# A helical minibinder against an ArsR-type helix-turn-helix protein

The target was an HTH arsR-type domain-containing protein, and the starting design was a 65-residue minibinder. All structures and binding outcomes described here were predicted by computation, not measured.

Target sequence: MEDRLSRVFAALADPTRRDMVARLAVADATVNELAEPYSVTVQAVSKHLKVLEDAGLVSRSREAQRRPVHLEAEVFDLMTKWIERYRREAEQRYRRLDAVLAELATEDDQQTRNEGEAS

Starting binder sequence: SEEFEETFDKFEEAIENGDLEAIEKYSKKLVRLIRSSPDPEDKAEQLERLLRAFVKLFEKLQAAQ

Here is the predicted structure of the unmutated complex.
């Protein structure tokens, strides 16, 4: 999971690859179509696409003639789910800290009648 | 769009403040706004900006470990 996220974000650290992903979100495109606006070779675009494909961000069609590149819709879910998981893990760390501090505060007596007993 | 720009500003502010709940909320809203954008050029520009912000967020959170 973390290796996949690191690969995704490394792939997107490059501004050309971000632009390619953004254009693919609008419509599928062939390698030639992606190369046109950058004034670079098809080979250079193919290298970028391989990095994106390895990260799971794009896939290539099995159509023999055009072979359009397709953005994997899960990229949106991957990023928002990563944020949600990070928040949950941070919240759990705070809960553990709060429990330790509450334990330290209870050496003499709970300042309330201990909510745990009332439950 | 105006709603996208307002939401994106709030997203960036949440990142600056480390407000993880707001970061999650606004990231989901931004994805929804991009998907519903009627102008293909706006959609592409908005997604590129969001991806750039996610990369920066990831780098920030990794550095905090």
């Amino acid at each position: 999971m973390e290796d996949r996220l690191s690969r995704v974000f490394a792939a997107l650290a490059d501004p050309t690859r971000r632009d390619m992903v953004a254009r693919l979100a609008v419509a599928d495109a062939t390698v030639n179509e992606l190369a046109e606006p950058y004034s670079v070779t098809v080979q250079a675009v193919s290298k970028h696409l391989k990095v994106l494909e390895d990260a799971g961000l794009v896939s290539r069609s099995r159509e023999a003639q055009r072979r359009p590149v397709h953005l994997e819709a899960e990229v949106f879910d991957l990023m928002t789910k990563w944020i949600e998981r990070y928040r949950r893990e941070a919240e759990q760390r705070y809960r553990r800290l709060d429990a330790v501090l509450a334990e330290l505060a209870t050496e003499d007596d709970q300042q309330t009648r201990n909510e745990g007993e009332a439950s | 769009s105006e709603e996208f720009e307002e939401t994106f500003d709030k997203f960036e502010e949440a990142i600056e403040n480390g407000d993880l709940e707001a970061i999650e909320k606004y990231s989901k809203k931004l994805v929804r706004l991009i998907r519903s954008s009627p102008d293909p050029e706006d959609k592409a520009e908005q997604l590129e900006r969001l991806l750039r912000a996610f990369v920066k967020l990831f780098e920030k959170l990794q550095a905090a470990q």

The binder lay with its second and third helices against a helical face of the target. On helix 2, L20, I23, E24, K28, V31 and R35 followed the target stretch from F76 to R87, with E24 forming a salt bridge to target R87. On helix 3, P40, A44 and L47 covered target A22, V26 and F76, while E48 paired with target R18. Further along, binder L51, F54, V55, L57, F58 and L61 met a largely nonpolar surface that included target F9, L12, M79, W82, I83 and Y86.

Each mutant was made from, and compared with, the best design so far, called the reference. Mutations always denote binder residues.

1. The Q62R mutant was predicted to bind about as well as the starting design. Neither glutamine nor arginine at this helix 3 position held a steady contact with the target, so the added positive charge apparently found no lasting partner. The reference stayed unchanged.

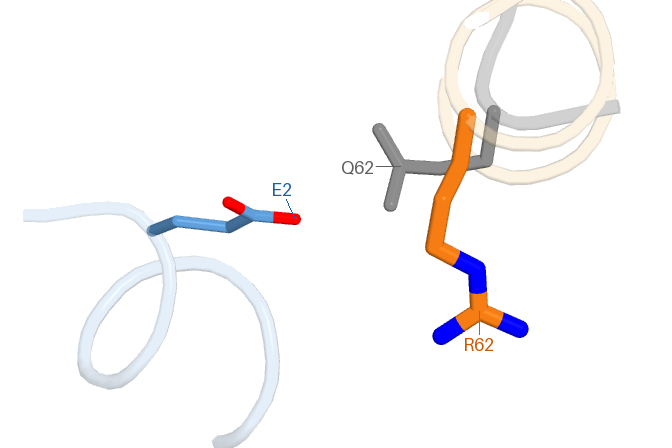
Q62R is shown with target E2; in the close-ups the old side chain is gray, the new one orange and target residues blue. Throughout, dashed lines are the polar contacts of just the one model drawn; some don't hold up in repeat predictions, and the text doesn't count them.

2. In the L51E+Q62S mutant, predicted recognition of the target was far poorer than in the reference. Binder L51 had nestled among target L12, R18, V21 and M79. Glutamate kept the first three and exchanged M79 for F76, but formed no salt bridge with R18. Position 62 remained out of contact. An uncompensated charge in a mostly nonpolar site was the likely cost, although L51E was not tested alone.

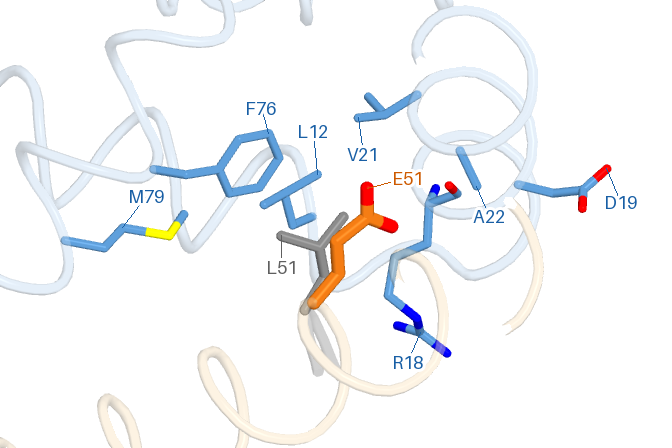
L51E is shown with target L12, R18, V21, F76 and M79.

3. The E21R+R35A pair seemed to help predicted binding. On helix 2, E21 had only grazed target R87, whereas arginine lay against it and, despite their like charges, reached target E91 to form a salt bridge. Alanine at 35 gave up the old arginine's contact with target F76. The new ion pair offered a plausible explanation, but the two contributions could not be separated. This mutant became the reference.

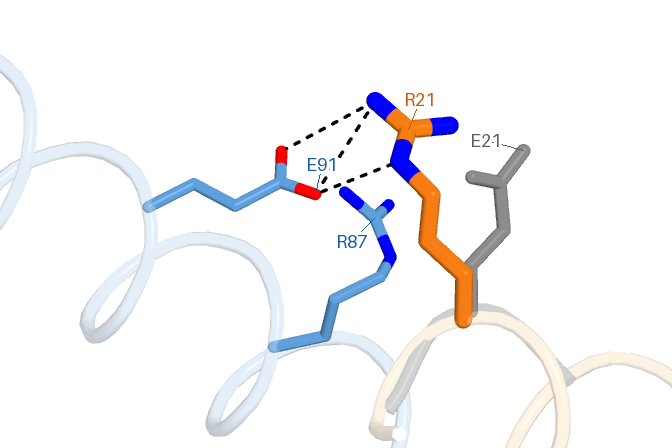
E21R is shown with target R87 and E91.

4. Far weaker binding was computed for E24D+A44L. In the reference, binder E24 touched target I83 and E84 and paired with R87, while binder A44 sat against target A22. The mutant could not be placed reliably on the target, so its contacts were unknown. Leucine may have been too bulky for a close approach between two alanines. Neither mutation was kept.

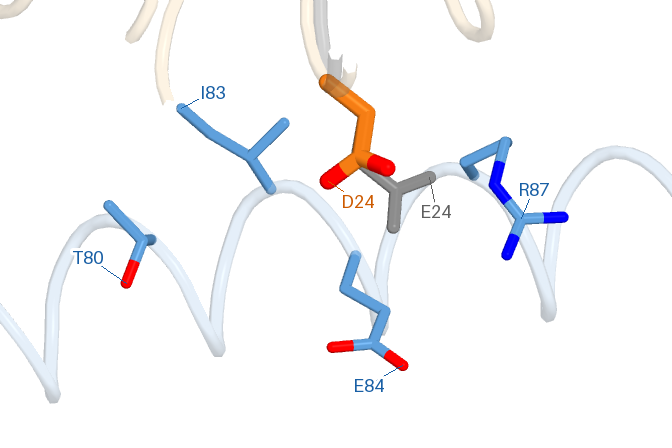
E24D, laid onto the reference pose, is shown with target T80, I83, E84 and R87.

5. The L47I+F54Y mutant was predicted to be a weaker binder than the reference. Both helix 3 residues kept their partners: target A22 and F76 for position 47, and target M79 and I83 for position 54. Elsewhere, binder K28 lost a salt bridge to target E84, K43 replaced P40 against target V26, and binder L50 reached target F76. Altered branching at 47 or a hydroxyl among nonpolar neighbors at 54 may have shifted the fit.

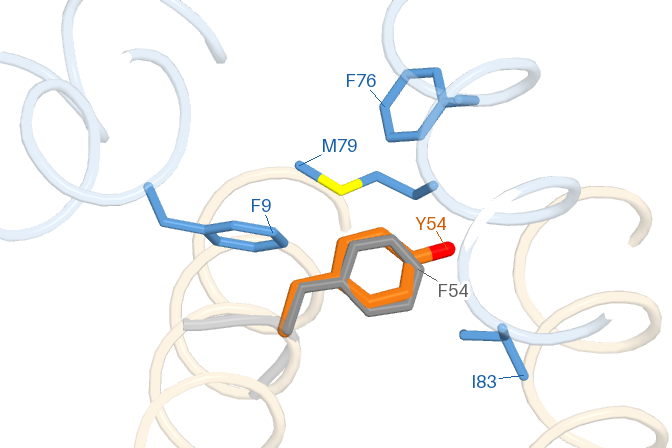
F54Y is shown with target F9, F76, M79 and I83.

6. In the E24D+L47F mutant, modelled recognition was poorer than in the reference. Aspartate preserved the salt bridge to target R87 and no longer brought its charge close to target E84. Phenylalanine retained target A22 and F76 and added A25. These contacts did not explain the decline, and the pair was dropped.

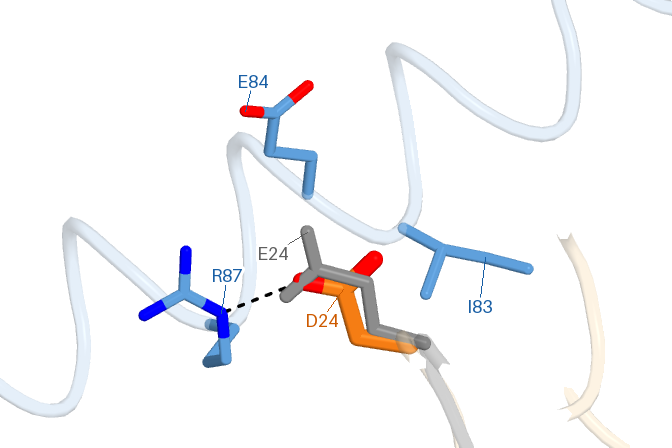
E24D is shown with target I83, E84 and R87.

7. The F58Y change seemed to help in the prediction. Binder F58, late in helix 3, had rested against target F9 and W82. Tyrosine kept both aromatic partners and also reached target L5. Because the mutation was made alone, the gain belonged to it, probably through slightly greater reach with the ring packing preserved. F58Y joined E21R+R35A in the reference.

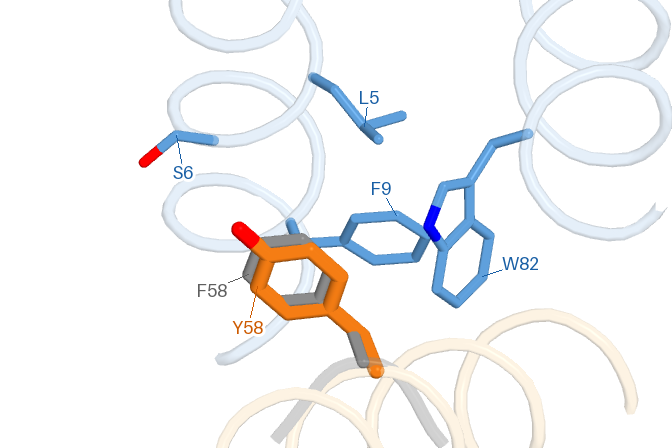
F58Y is shown with target L5, S6, F9 and W82.

8. Weaker binding was computed for L20M+V55I. Methionine on helix 2 touched target Y86 and R87, as leucine had. On helix 3, isoleucine kept target L12 but lost A13. Binder L47 also lost target A22, and both E48 and L51 lost packing against target R18. This suggested that helix 3 had been nudged from its seat, though by which mutation was uncertain. The reference stood.

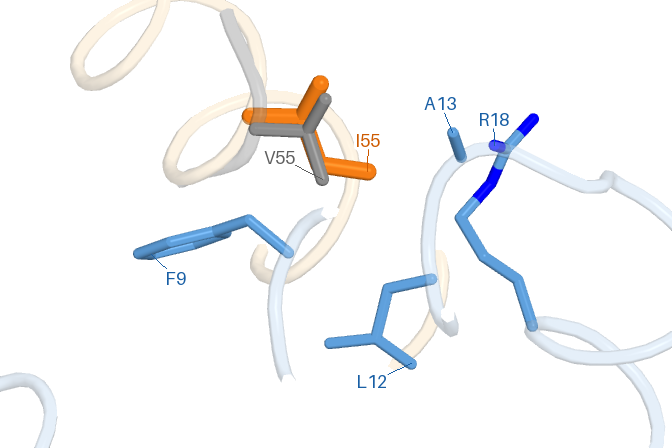
V55I is shown with target F9, L12, A13 and R18.

9. The R52F+L61M mutant was predicted to be much like the reference in binding. Phenylalanine at 52 still leaned on target R18 and removed a pairing of like charges, while methionine at 61 preserved the contacts with target W82 and Y86. Relieving the apparent repulsion brought no net benefit in this combination, and neither mutation was carried forward.

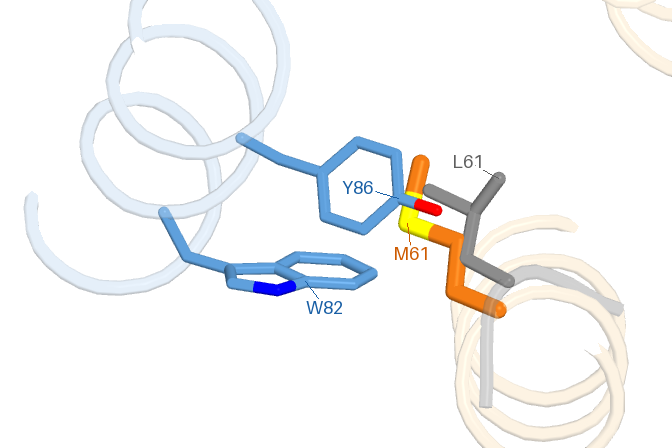
L61M is shown with target W82 and Y86.

10. In the S27A+L47K mutant, predicted recognition was far poorer. Position 27 on helix 2 only brushed target T80 and I83, before and after. Lysine at 47 retained target F76 but lost A22. Binder P40, A44 and E48 also lost their packing on target V26, A22 and R18, respectively, while binder V31 and L50 gained F76. A charge in this nonpolar patch probably loosened the start of helix 3, although the mutations were not separated.

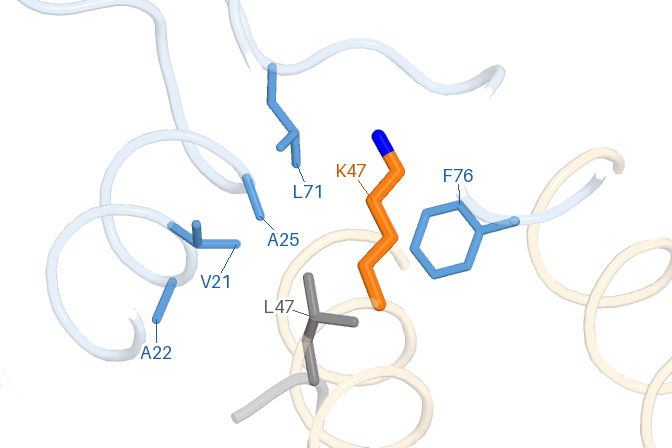
L47K is shown with target V21, A22, A25, L71 and F76.

11. The E24D change, made alone, seemed to do essentially nothing to predicted binding. The shorter acid still formed the salt bridge to target R87 and touched I83 and E84, though binder I23 lost contact with target I83. This tolerance pointed to A44L and L47F as the likelier liabilities in mutants 4 and 6, with the caveat that those predated F58Y. The reference kept E24.

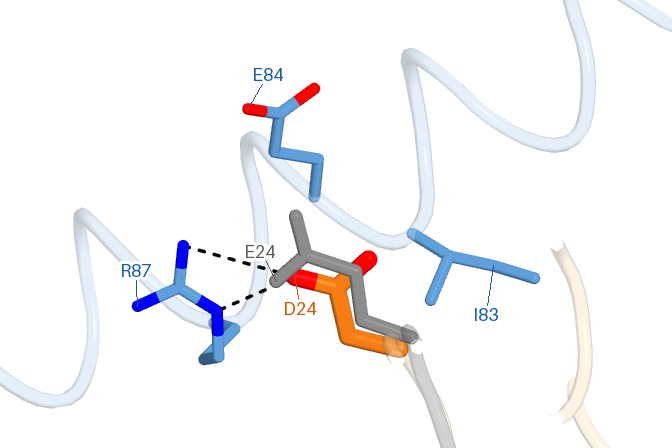
E24D is shown with target I83, E84 and R87.

12. Far weaker binding was computed for R21Y+Y58L. Tyrosine at 21 still lay against target R87 but could not form the salt bridge to E91. Leucine at 58 touched target F9 and W82 but fell short of L5, and binder F54 and L57 lost target F9 and W82, respectively. Both contacts gained in the earlier improvements had gone at once, so the loss could not be apportioned.

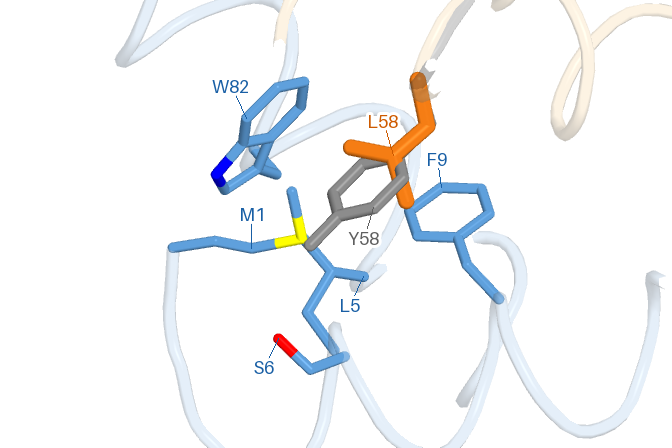
Y58L is shown with target L5, F9 and W82.

13. The L51Y+Y58L mutant was predicted to be a far weaker binder than the reference. No dependable bound arrangement emerged. Binder L51 had fitted against target L12, R18 and V21, and binder Y58 against target L5, F9 and W82. A large ring may have crowded the first site while the removal of a ring left the second underfilled.

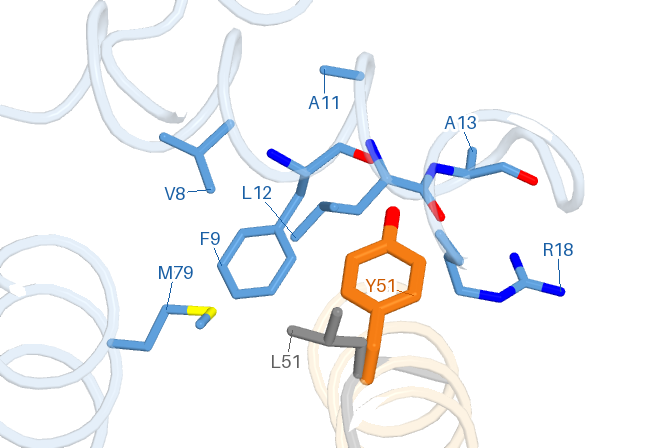
L51Y, laid onto the reference pose, is shown with target F9, L12, A13, R18 and M79.

14. In the V55L+L61Q mutant, predicted recognition was about equal to that of the reference. Leucine at 55 kept target A13 and traded L12 for F9. Glutamine at 61 stayed against target W82 and Y86 and added a hydrogen bond to W82. Meanwhile, binder I23 lost target I83 and binder L51 lost target R18. Gains and losses may have balanced, and the reference was retained.

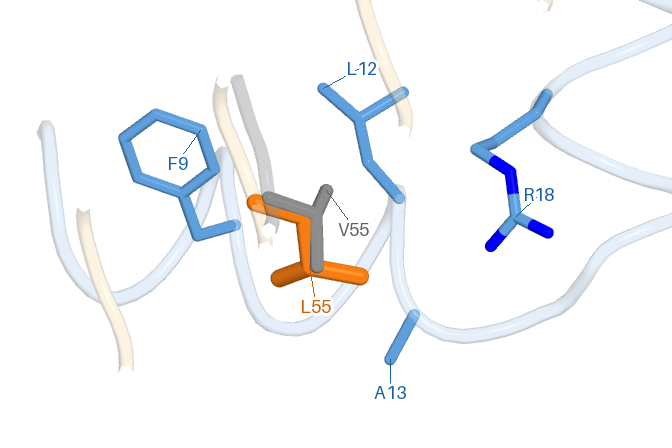
V55L is shown with target F9, L12, A13 and R18.

15. The A44D+L47F pair seemed to hurt predicted binding badly. Aspartate lost alanine's contact with target A22 and placed a negative charge near target D19. Phenylalanine spread across target V21, A22, A25 and F76. Binder V31 gained target F76, but binder P40 lost target V26. Repulsion and added bulk could both have disturbed the start of helix 3; as in mutant 6, the ring's extra contacts came with no net gain.

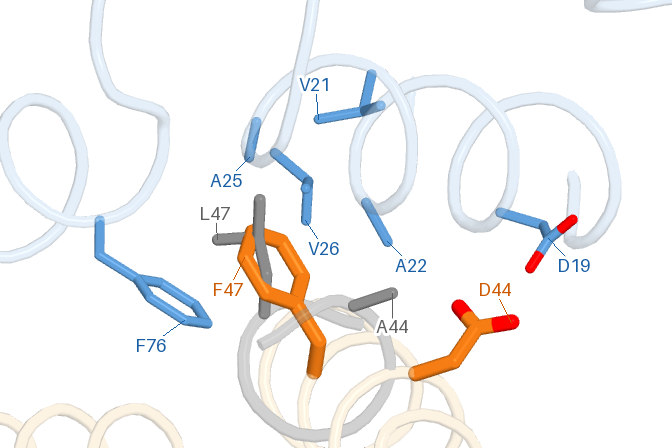
A44D+L47F is shown with target D19, V21, A22, A25, V26 and F76.

16. Essentially unaltered binding was computed for D39K. This residue lay in the loop before helix 3 and had no persistent target contact in either form, which probably explained why even a charge reversal mattered so little. It was not kept.

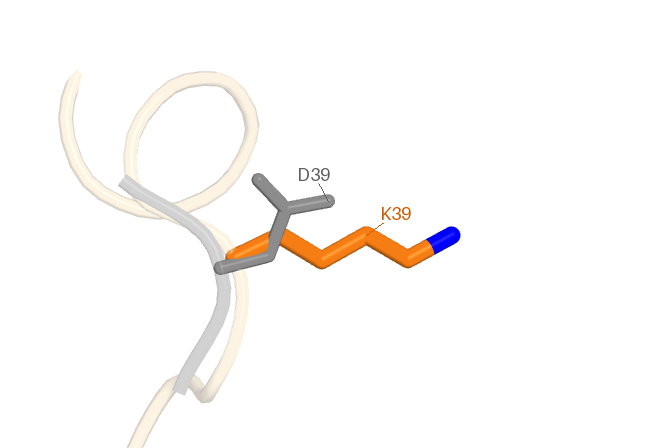
D39K is shown, with no target residue near enough to be drawn.

17. The L57H+Y58Q mutant was predicted to be a far weaker binder than the reference, and its position on the target was unresolved. Binder L57 had covered target W82 and I83, next to binder Y58 on target L5, F9 and W82. Making both neighbors more polar presumably stripped away much of the hydrophobic packing around the tryptophan.

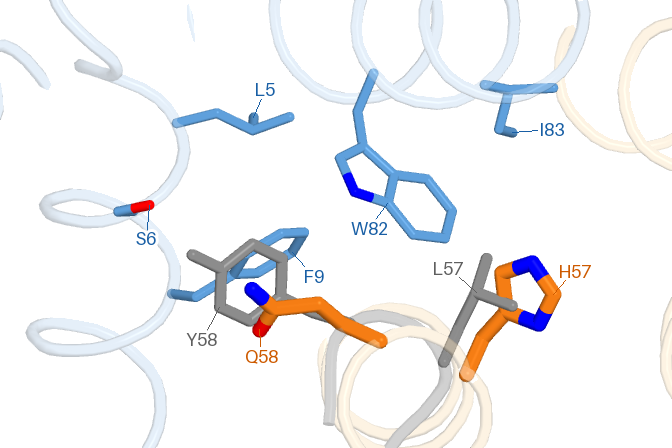
L57H+Y58Q is shown with target L5, F9, W82 and I83.

18. In the V31L+E48Q mutant, predicted recognition was improved over the reference. On helix 2, V31 had by then only a glancing contact with target T80, whereas the longer leucine packed against target F76. On helix 3, glutamine gave up the salt bridge to target R18 but stayed against that residue and added D19. Better coverage of F76 may have helped, as may a neutral amide beside both a base and an acid; neither was tested alone. This mutant became the reference.

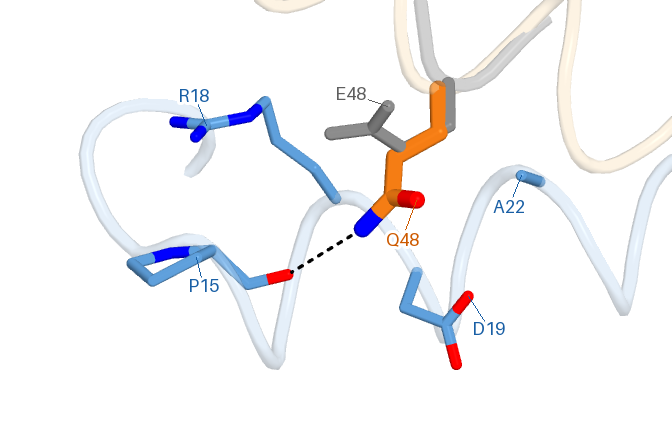
E48Q is shown with target P15, R18, D19 and A22.

The best design overall carried E21R+V31L+R35A+E48Q+F58Y. It was predicted to bind far better than the starting design, with a confidently modelled interface.

Final binder sequence: SEEFEETFDKFEEAIENGDLRAIEKYSKKLLRLIASSPDPEDKAEQLQRLLRAFVKLYEKLQAAQ

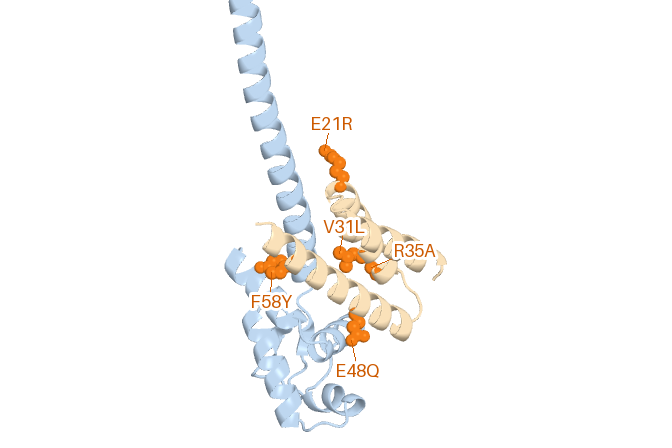
The final complex is shown with the target in pale blue, the binder in pale orange and the side chains that differ from the start as orange spheres.

Against this target, the predictions favored a continuous nonpolar face on binder helix 3. This meant alanine at 44 against target A22, leucine at 47 against target A22 and F76, and leucine at 51 against target L12 and V21. It continued with F54, V55 and L57 over target F9, L12, A13, M79, W82 and I83. Tyrosine at 58, spanning target L5, F9 and W82, was the only gain traced to a single mutation.

On helix 2, the favored design placed leucines at 20 and 31 against target Y86 and F76, arginine at 21 within reach of target E91, and an acid of either length at 24 beside target R87. A salt bridge from binder position 48 to target R18 was dispensable, at least alongside V31L. Binder positions 39 and 62 tolerated changes of charge, and 52 and 61 accepted other side chains in the combinations tried.

The predictions disfavored mutants with charge or extra bulk at binder positions 44, 47 and 51, with no aromatic ring at 58, or with polar replacements at both 57 and 58. These warnings all came from paired mutations, so they were firmer for each region than for any single residue.